# Editing a minibinder against a Penicillium cyanovirin-N domain-containing protein

The binder covered an exposed strand edge and a neighbouring loop on its target, a cyanovirin-N domain-containing protein from Penicillium. Small and polar residues made up most of this surface, so much of what it offered a partner was backbone.

Target sequence: MAFNETACDIHLSIHDGGTHLVAICNNDEGSGITGDLLLDQCLGNKDGHFEWGGTNFSKNAKNVTFSTEGPDRKPVLHSELLDSSGHYVQDKVDLASHIANVEGELKFTQPED

Starting binder, 65 residues: QQNFSPEELKAGEELYKKISDFVKRMKKKGLIGNPFFIIRDGYIYEFEYDPKKDDFELASIKKLQ

Predicted structure:
């Protein structure tokens, strides 16, 4: 289940050179726990584009922002990312595609095949 | 002894305003407890359902030890 379906107050916390996804995540007891996932542990930069399963996208990123988009409240991460030619390229990624709320914890999920 | 400042009570009210739409959606799905707790920024906020208002109200704030 995509984390945004059972989470609220979804936002970014950027510190120590890393980008954290933070949200109040509903758990099995019907209560909310603040979840914190360091996106740099599961999201990288491949030639100016976000790469799930990579690492440390923040190292070469500018203007890292977050928005909730559409009627499904898609949690979209935006950034300019440095490509192999030395240019910053605008990209975005739907965080719900590979992040789940597991009993109040935000967890990276590998690509579905 | 539980002495809540006006600032603490207002913080709980402001938190609930941010999450109230989410709480209503979760309640419709049967995914919200009573009481339910929000753990945020080192505090535990307790909310209890009031059937007269058909809504939750802040019941307590406790610092997470």
């Amino acid at each position: 289940m995509a984390f945004n379906e059972t989470a609220c107050d979804i936002h970014l916390s950027i510190h120590d050179g890393g980008t954290h996804l933070v949200a109040i995540c509903n758990n099995d007891e019907g209560s909310g726990i603040t979840g914190d996932l360091l996106l740099d542990q599961c999201l990288g930069n491949k030639d100016g584009h976000f790469e799930w399963g990579g690492t440390n996208f923040s190292k070469n990123a500018k203007n890292v922002t977050f928005s909730t988009e559409g009627p499904d409240r898609k949690p979209v991460l935006h950034s300019e990312l440095l490509d192999s030619s030395g240019h910053y390229v605008q990209d975005k990624v739907d965080l719900a595609s590979h992040i789940a709320n597991v009993e109040g914890e935000l967890k990276f999920t590998q690509p579905e095949d | 002894q539980q002495n809540f400042s006006p600032e603490e009570l207002k913080a709980g009210e402001e938190l609930y305003k941010k999450i109230s739409d989410f709480v209503k959606r979760m309640k419709k799905k049967g995914l919200i407890g009573n009481p339910f707790f929000i753990i945020r920024d080192g505090y535990i906020y307790e909310f209890e359902y009031d059937p007269k208002k058909d809504d939750f109200e802040l019941a307590s704030i406790k610092k997470l030890q």

In the starting design, F37 and I39 of the binder's first strand paired with the backbone of target G32 and T34, and binder G33 bonded to the backbone of target G30. On the same binder strand, I38 rested against target I24 and G32, and R40 formed a salt bridge with target D9. The binder's first helix covered the target loop from T6 to C8 with I19 and F22.

All structures and outcomes were computed rather than measured, with each effect judged by comparing predicted interfaces. Each variant was made from the best design so far, called the template, and compared with it.

## L15I+I38L

With L15I+I38L, the modelled interface deteriorated sharply. Binder L15, in the first helix, had only grazed target I24, whereas I38 had sat against target I24 and G32. The variant could not be placed reliably on the target. Both edits merely moved a side-chain branch point, which suggests that shape mattered beyond hydrophobicity, but neither was tested alone.

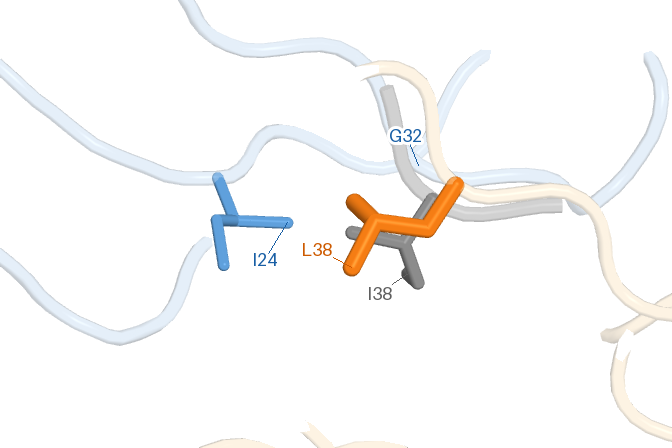
Binder edit I38L beside target I24 and G32, with the old side chain in gray, the new one in orange and target residues in blue. The close-ups each come from a single predicted structure, whose polar contacts are dashed; a bond that most other predictions lack is treated as absent in the text.

## R25P

R25P caused a large deterioration of the modelled interface. Binder R25, in the first helix, had leaned against target R73 despite their shared positive charge. Proline removed that potential repulsion, yet no dependable binding arrangement emerged. Proline lacks the backbone NH needed for helical hydrogen bonding, so it probably disturbed the helix.

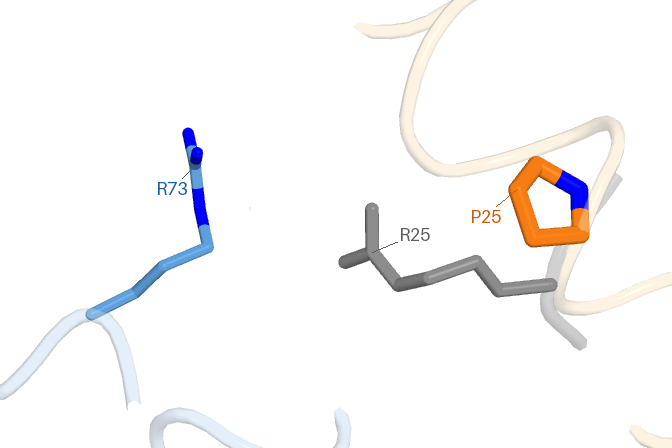
Binder edit R25P beside target R73.

## R40F

The modelled interface deteriorated greatly with R40F. Arginine at this position in the binder's first strand had formed the salt bridge with target D9, which phenylalanine could not provide. The variant's position on the target was uncertain, and either the lost charge or the rigid ring may have been responsible.

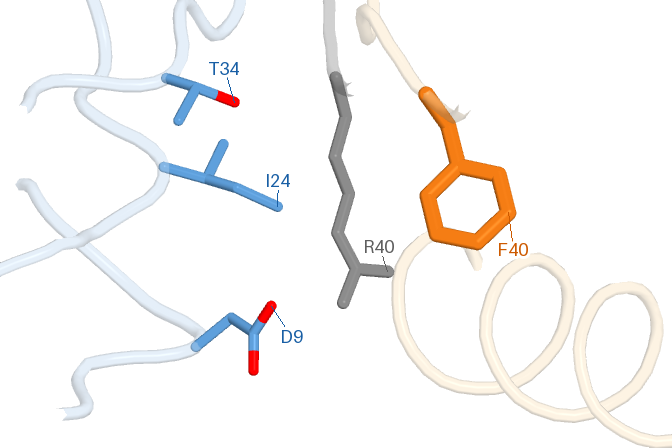
Binder edit R40F near target D9, I24 and T34, with the variant laid onto the template's pose.

## I32H

I32H made the modelled interface deteriorate severely. Binder I32 lay in the loop between the first helix and first strand and only brushed target G30. So light a contact did not explain why the histidine variant had no reliable placement. The isoleucine may have helped shape the binder's own loop.

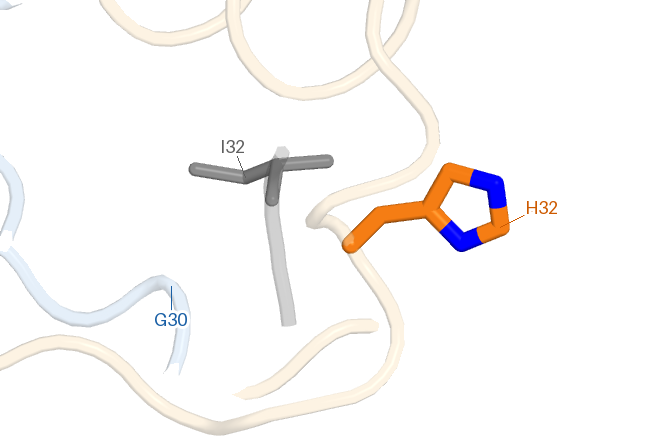
Binder edit I32H beside target G30.

## F36M

With F36M, the modelled interface improved, and this variant became the template. Phenylalanine and methionine, in the binder's first strand, both made only marginal contact with target G30 and S31, so the contacts did not account for the gain. A flexible, unbranched side chain may have let the strand settle more easily beside the target.

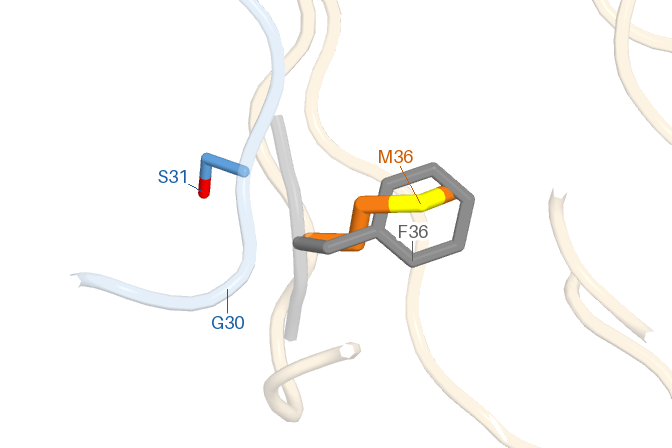
Binder edit F36M beside target G30 and S31.

## L31I+I32T

A steep deterioration of the modelled interface followed L31I+I32T. In the template's loop, the backbone of L31 had hydrogen-bonded to target N26, while I32 had skimmed target N26 and G30. The variant gave no trustworthy complex. Branching close to the backbone at position 31, or lost hydrophobic bulk at 32, could have reshaped the loop, but their effects could not be separated.

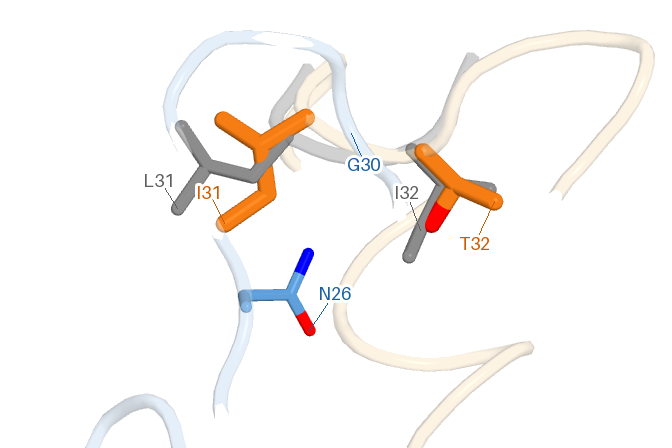
Binder edits L31I+I32T beside target N26 and G30.

## R40F on the F36M template

When R40F was made on the template carrying F36M, the modelled interface again deteriorated greatly. The salt bridge from binder R40 to target D9 was removed, and once more the binder could not be positioned with confidence. Methionine at position 36 had evidently not made the strand more tolerant of this edit.

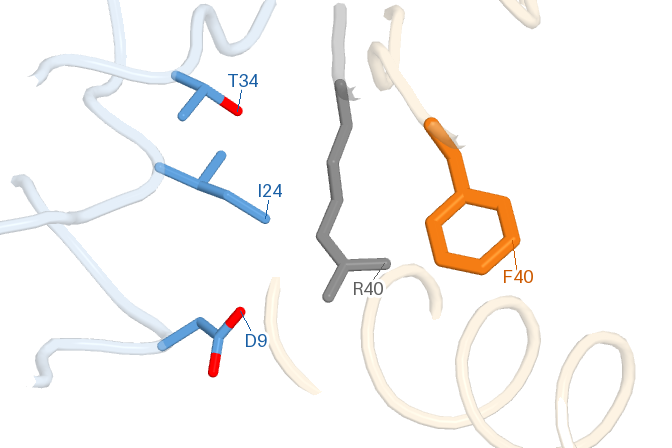
Binder edit R40F with target D9, I24 and T34, the variant superimposed on the template's pose.

## I39K+R40L

The modelled interface deteriorated with I39K+R40L, though less than with R40F. Binder K39 kept the backbone hydrogen bonds to target G32 and T34 and still lay against target I33. L40 gave up the salt bridge with target D9 and touched target T34 instead, while K18 in the binder's first helix took up a salt bridge with D9.

That substitute pairing may have softened the loss of R40. Because the edits came together, the cost could not be assigned to either.

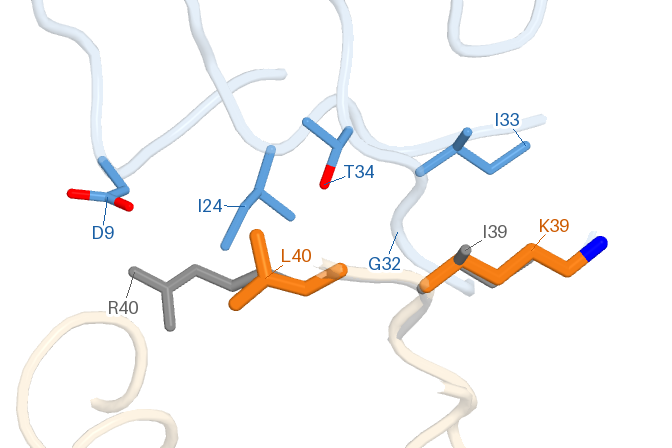
Binder edits I39K+R40L with target D9, I24, G32, I33 and T34.

## I38Y

I38Y led to a large deterioration of the modelled interface. In this template, binder I38 had rested on target I24. Tyrosine kept that contact, reached target S31 and G32, and hydrogen-bonded to target N26, so the contacts alone did not explain the loss. The ring may have been too bulky for a place where the two backbones ran close together. Along with L15I+I38L, this suggested a preference for isoleucine's compact, strand-favoring shape.

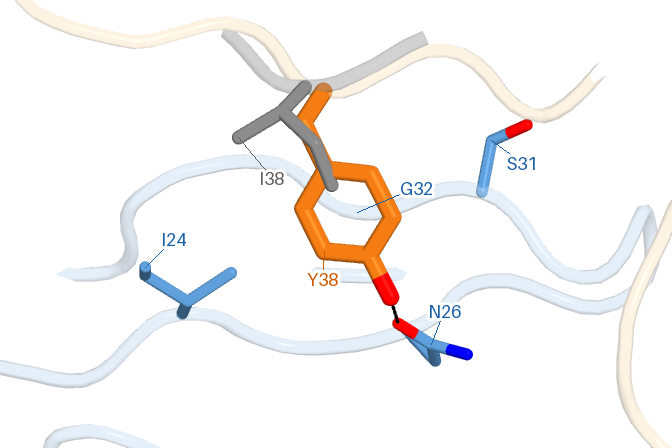
Binder edit I38Y among target I24, N26, S31 and G32.

## M26Y

After M26Y, the modelled interface deteriorated drastically. Binder M26, in the first helix, had made only glancing contact with target E5, T6 and N26, and the tyrosine variant had no well-defined position on the target. Losing such light contacts seemed too small a cause. More plausibly, a rigid ring did not fit where methionine could bend.

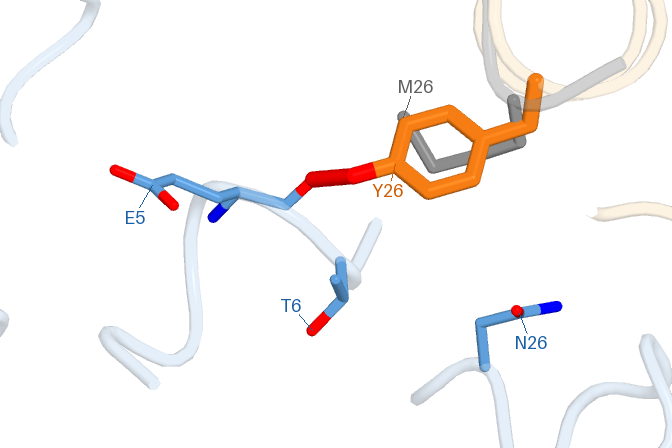
Binder edit M26Y near target E5, T6 and N26.

## L31R

L31R improved the modelled interface and joined F36M in the template. Leucine in this binder loop had hydrogen-bonded to target N26 through its backbone alone. Arginine preserved that bond and also engaged N26 with its side chain. A long hydrogen-bond donor suits an asparagine's amide oxygen, which offered a likely reason for the gain.

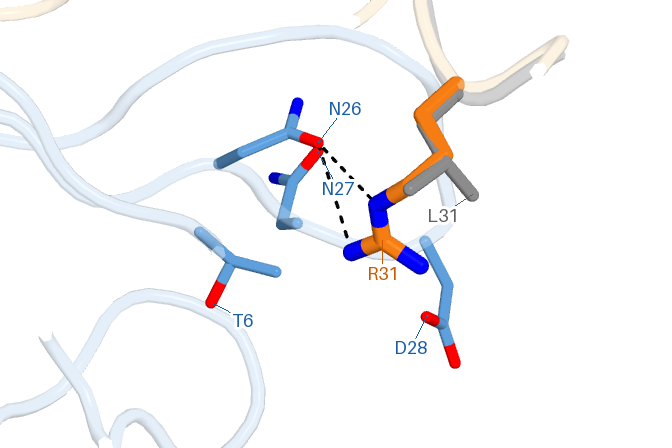
Binder edit L31R with target T6, N26, N27 and D28.

## S5T+F37Y

The modelled interface was essentially unchanged by S5T+F37Y, and neither edit was kept. Binder position 5, in a loop near the N terminus, had no consistent contact with the target as serine or threonine. In the first strand, Y37 made the same backbone hydrogen bonds to target S31 and G32 as F37, so the added hydroxyl apparently had little to do at the interface.

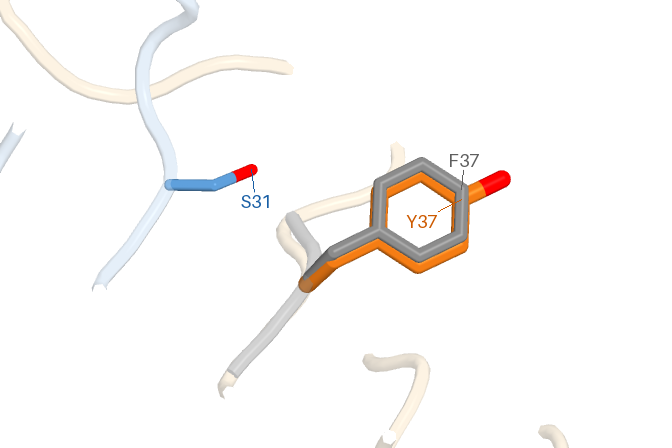
Binder edit F37Y beside target S31.

## F22M

With F22M, the modelled interface deteriorated heavily. Binder F22, in the first helix, had spanned target T6, A7, C8 and N26, and methionine reached the same residues. Other contacts even appeared: binder K18 met target D9, binder R25 hydrogen-bonded to the backbone of target A7, and binder M26 met target T6.

These contacts did not explain the loss. A broad, rigid ring probably covered this patch of small residues more closely than a slender chain could.

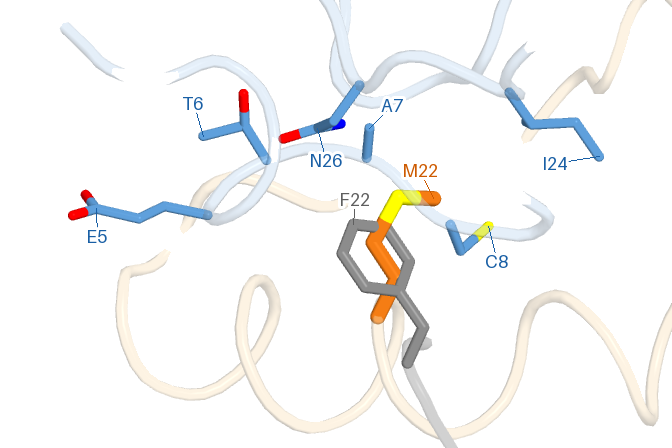
Binder edit F22M with target E5, T6, A7, C8, I24 and N26.

## F37I

F37I left the modelled interface about where it was and was not carried forward. The binder strand kept its backbone bonds to target S31 and G32. Elsewhere, binder R31 settled against target N26 and binder R40 against target I24, without a net benefit. The similar results for phenylalanine, tyrosine and isoleucine implied that position 37 contributed mainly through its backbone.

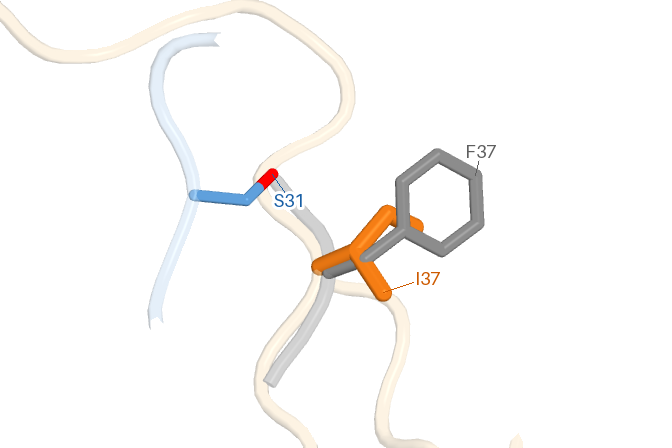
Binder edit F37I beside target S31.

## I39E+I61V

The modelled interface improved with I39E+I61V, and both edits entered the template. Binder E39 lost isoleucine's contact with target I33 but retained the strand pairing with target G32 and T34, and its side chain added a hydrogen bond to the T34 backbone. Position 61, in the binder's third strand, made no persistent target contact before or after. Binder K18 also gained a salt bridge with target D9, and binder R31 lay against target N26.

A carboxylate is a good partner for an exposed backbone NH, making E39 a plausible contributor, although no variant separated it from I61V.

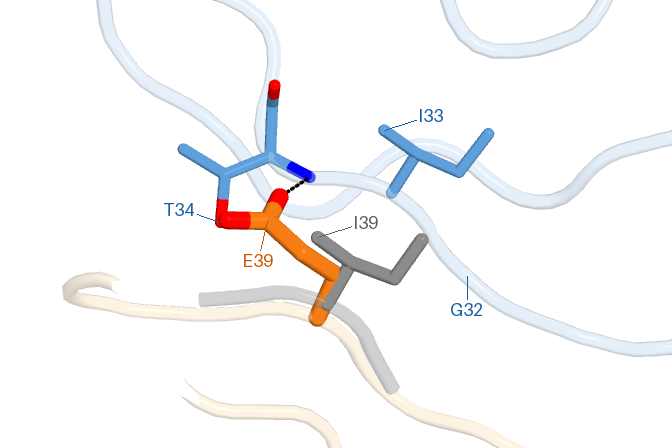
Binder edit I39E alongside target G32, I33 and T34.

## M36I

M36I brought a sharp deterioration of the modelled interface, so methionine stayed. Both side chains only grazed target G30 and S31 from the binder's first strand, leaving the result unexplained by contacts. Methionine had now done better than both phenylalanine and isoleucine, consistent with a position that preferred a flexible, unbranched chain.

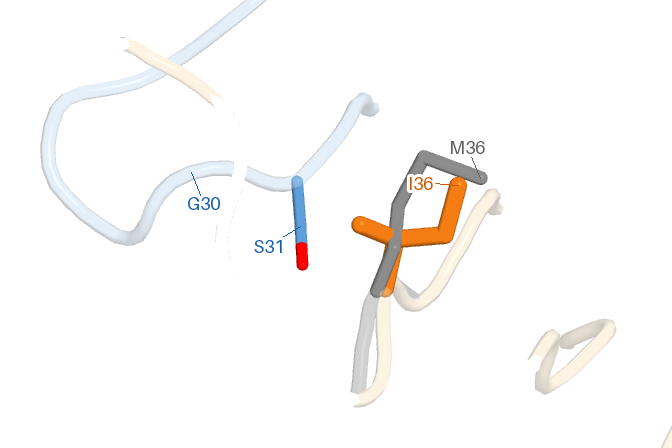
Binder edit M36I beside target G30 and S31.

## L31R+F36M+I39E+I61V

The best design carried L31R+F36M+I39E+I61V. Its modelled interface was greatly improved over that of the starting design and was predicted with confidence.

Final binder sequence: QQNFSPEELKAGEELYKKISDFVKRMKKKGRIGNPMFIERDGYIYEFEYDPKKDDFELASVKKLQ

The strand pairing and the helix contacts of binder I19 and F22 persisted. Binder M26 and R31 both rested on target T6, and R31 also lay against and hydrogen-bonded to target N26. Target D9 formed its salt bridge with binder K18 rather than R40, while binder R25 remained close to the like charge of target R73.

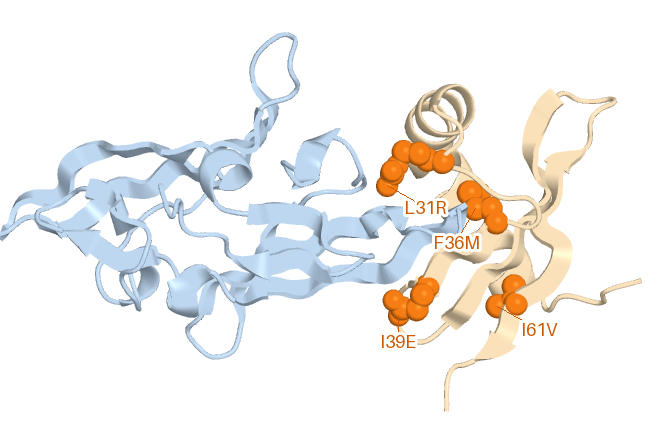
The whole final complex, with the target in pale blue, the binder in pale orange and the side chains changed by L31R+F36M+I39E+I61V as orange spheres.

## What this target wants from a binder

The predictions favored a binder that paired its backbone with the target edge from G30 to T34, through binder positions 33, 37 and 39. Position 37 accepted phenylalanine, tyrosine or isoleucine, whereas position 38 did best with isoleucine against target I24. Glutamate at 39, able to bond to the target backbone, was favored in combination with I61V. Flexible methionine was preferred at 36, despite making little contact.

Beside the strand, the predictions favored the aromatic ring of binder F22 over target T6, A7, C8 and N26, and a long hydrogen-bond donor, binder R31, at target N26. The best design also retained hydrophobic I19 against target C8 and offered target D9 a positive partner. Although K18 took over that role, no variant that replaced R40 matched its template.

In the binder, the predictions argued against proline at helix position 25, methionine at 22, isoleucine at 36, aromatic rings at 26, 38 or 40, and polar replacements for I32. Extra contacts did not reliably improve the modelled interface, and residues that hardly met the target were not necessarily free to change.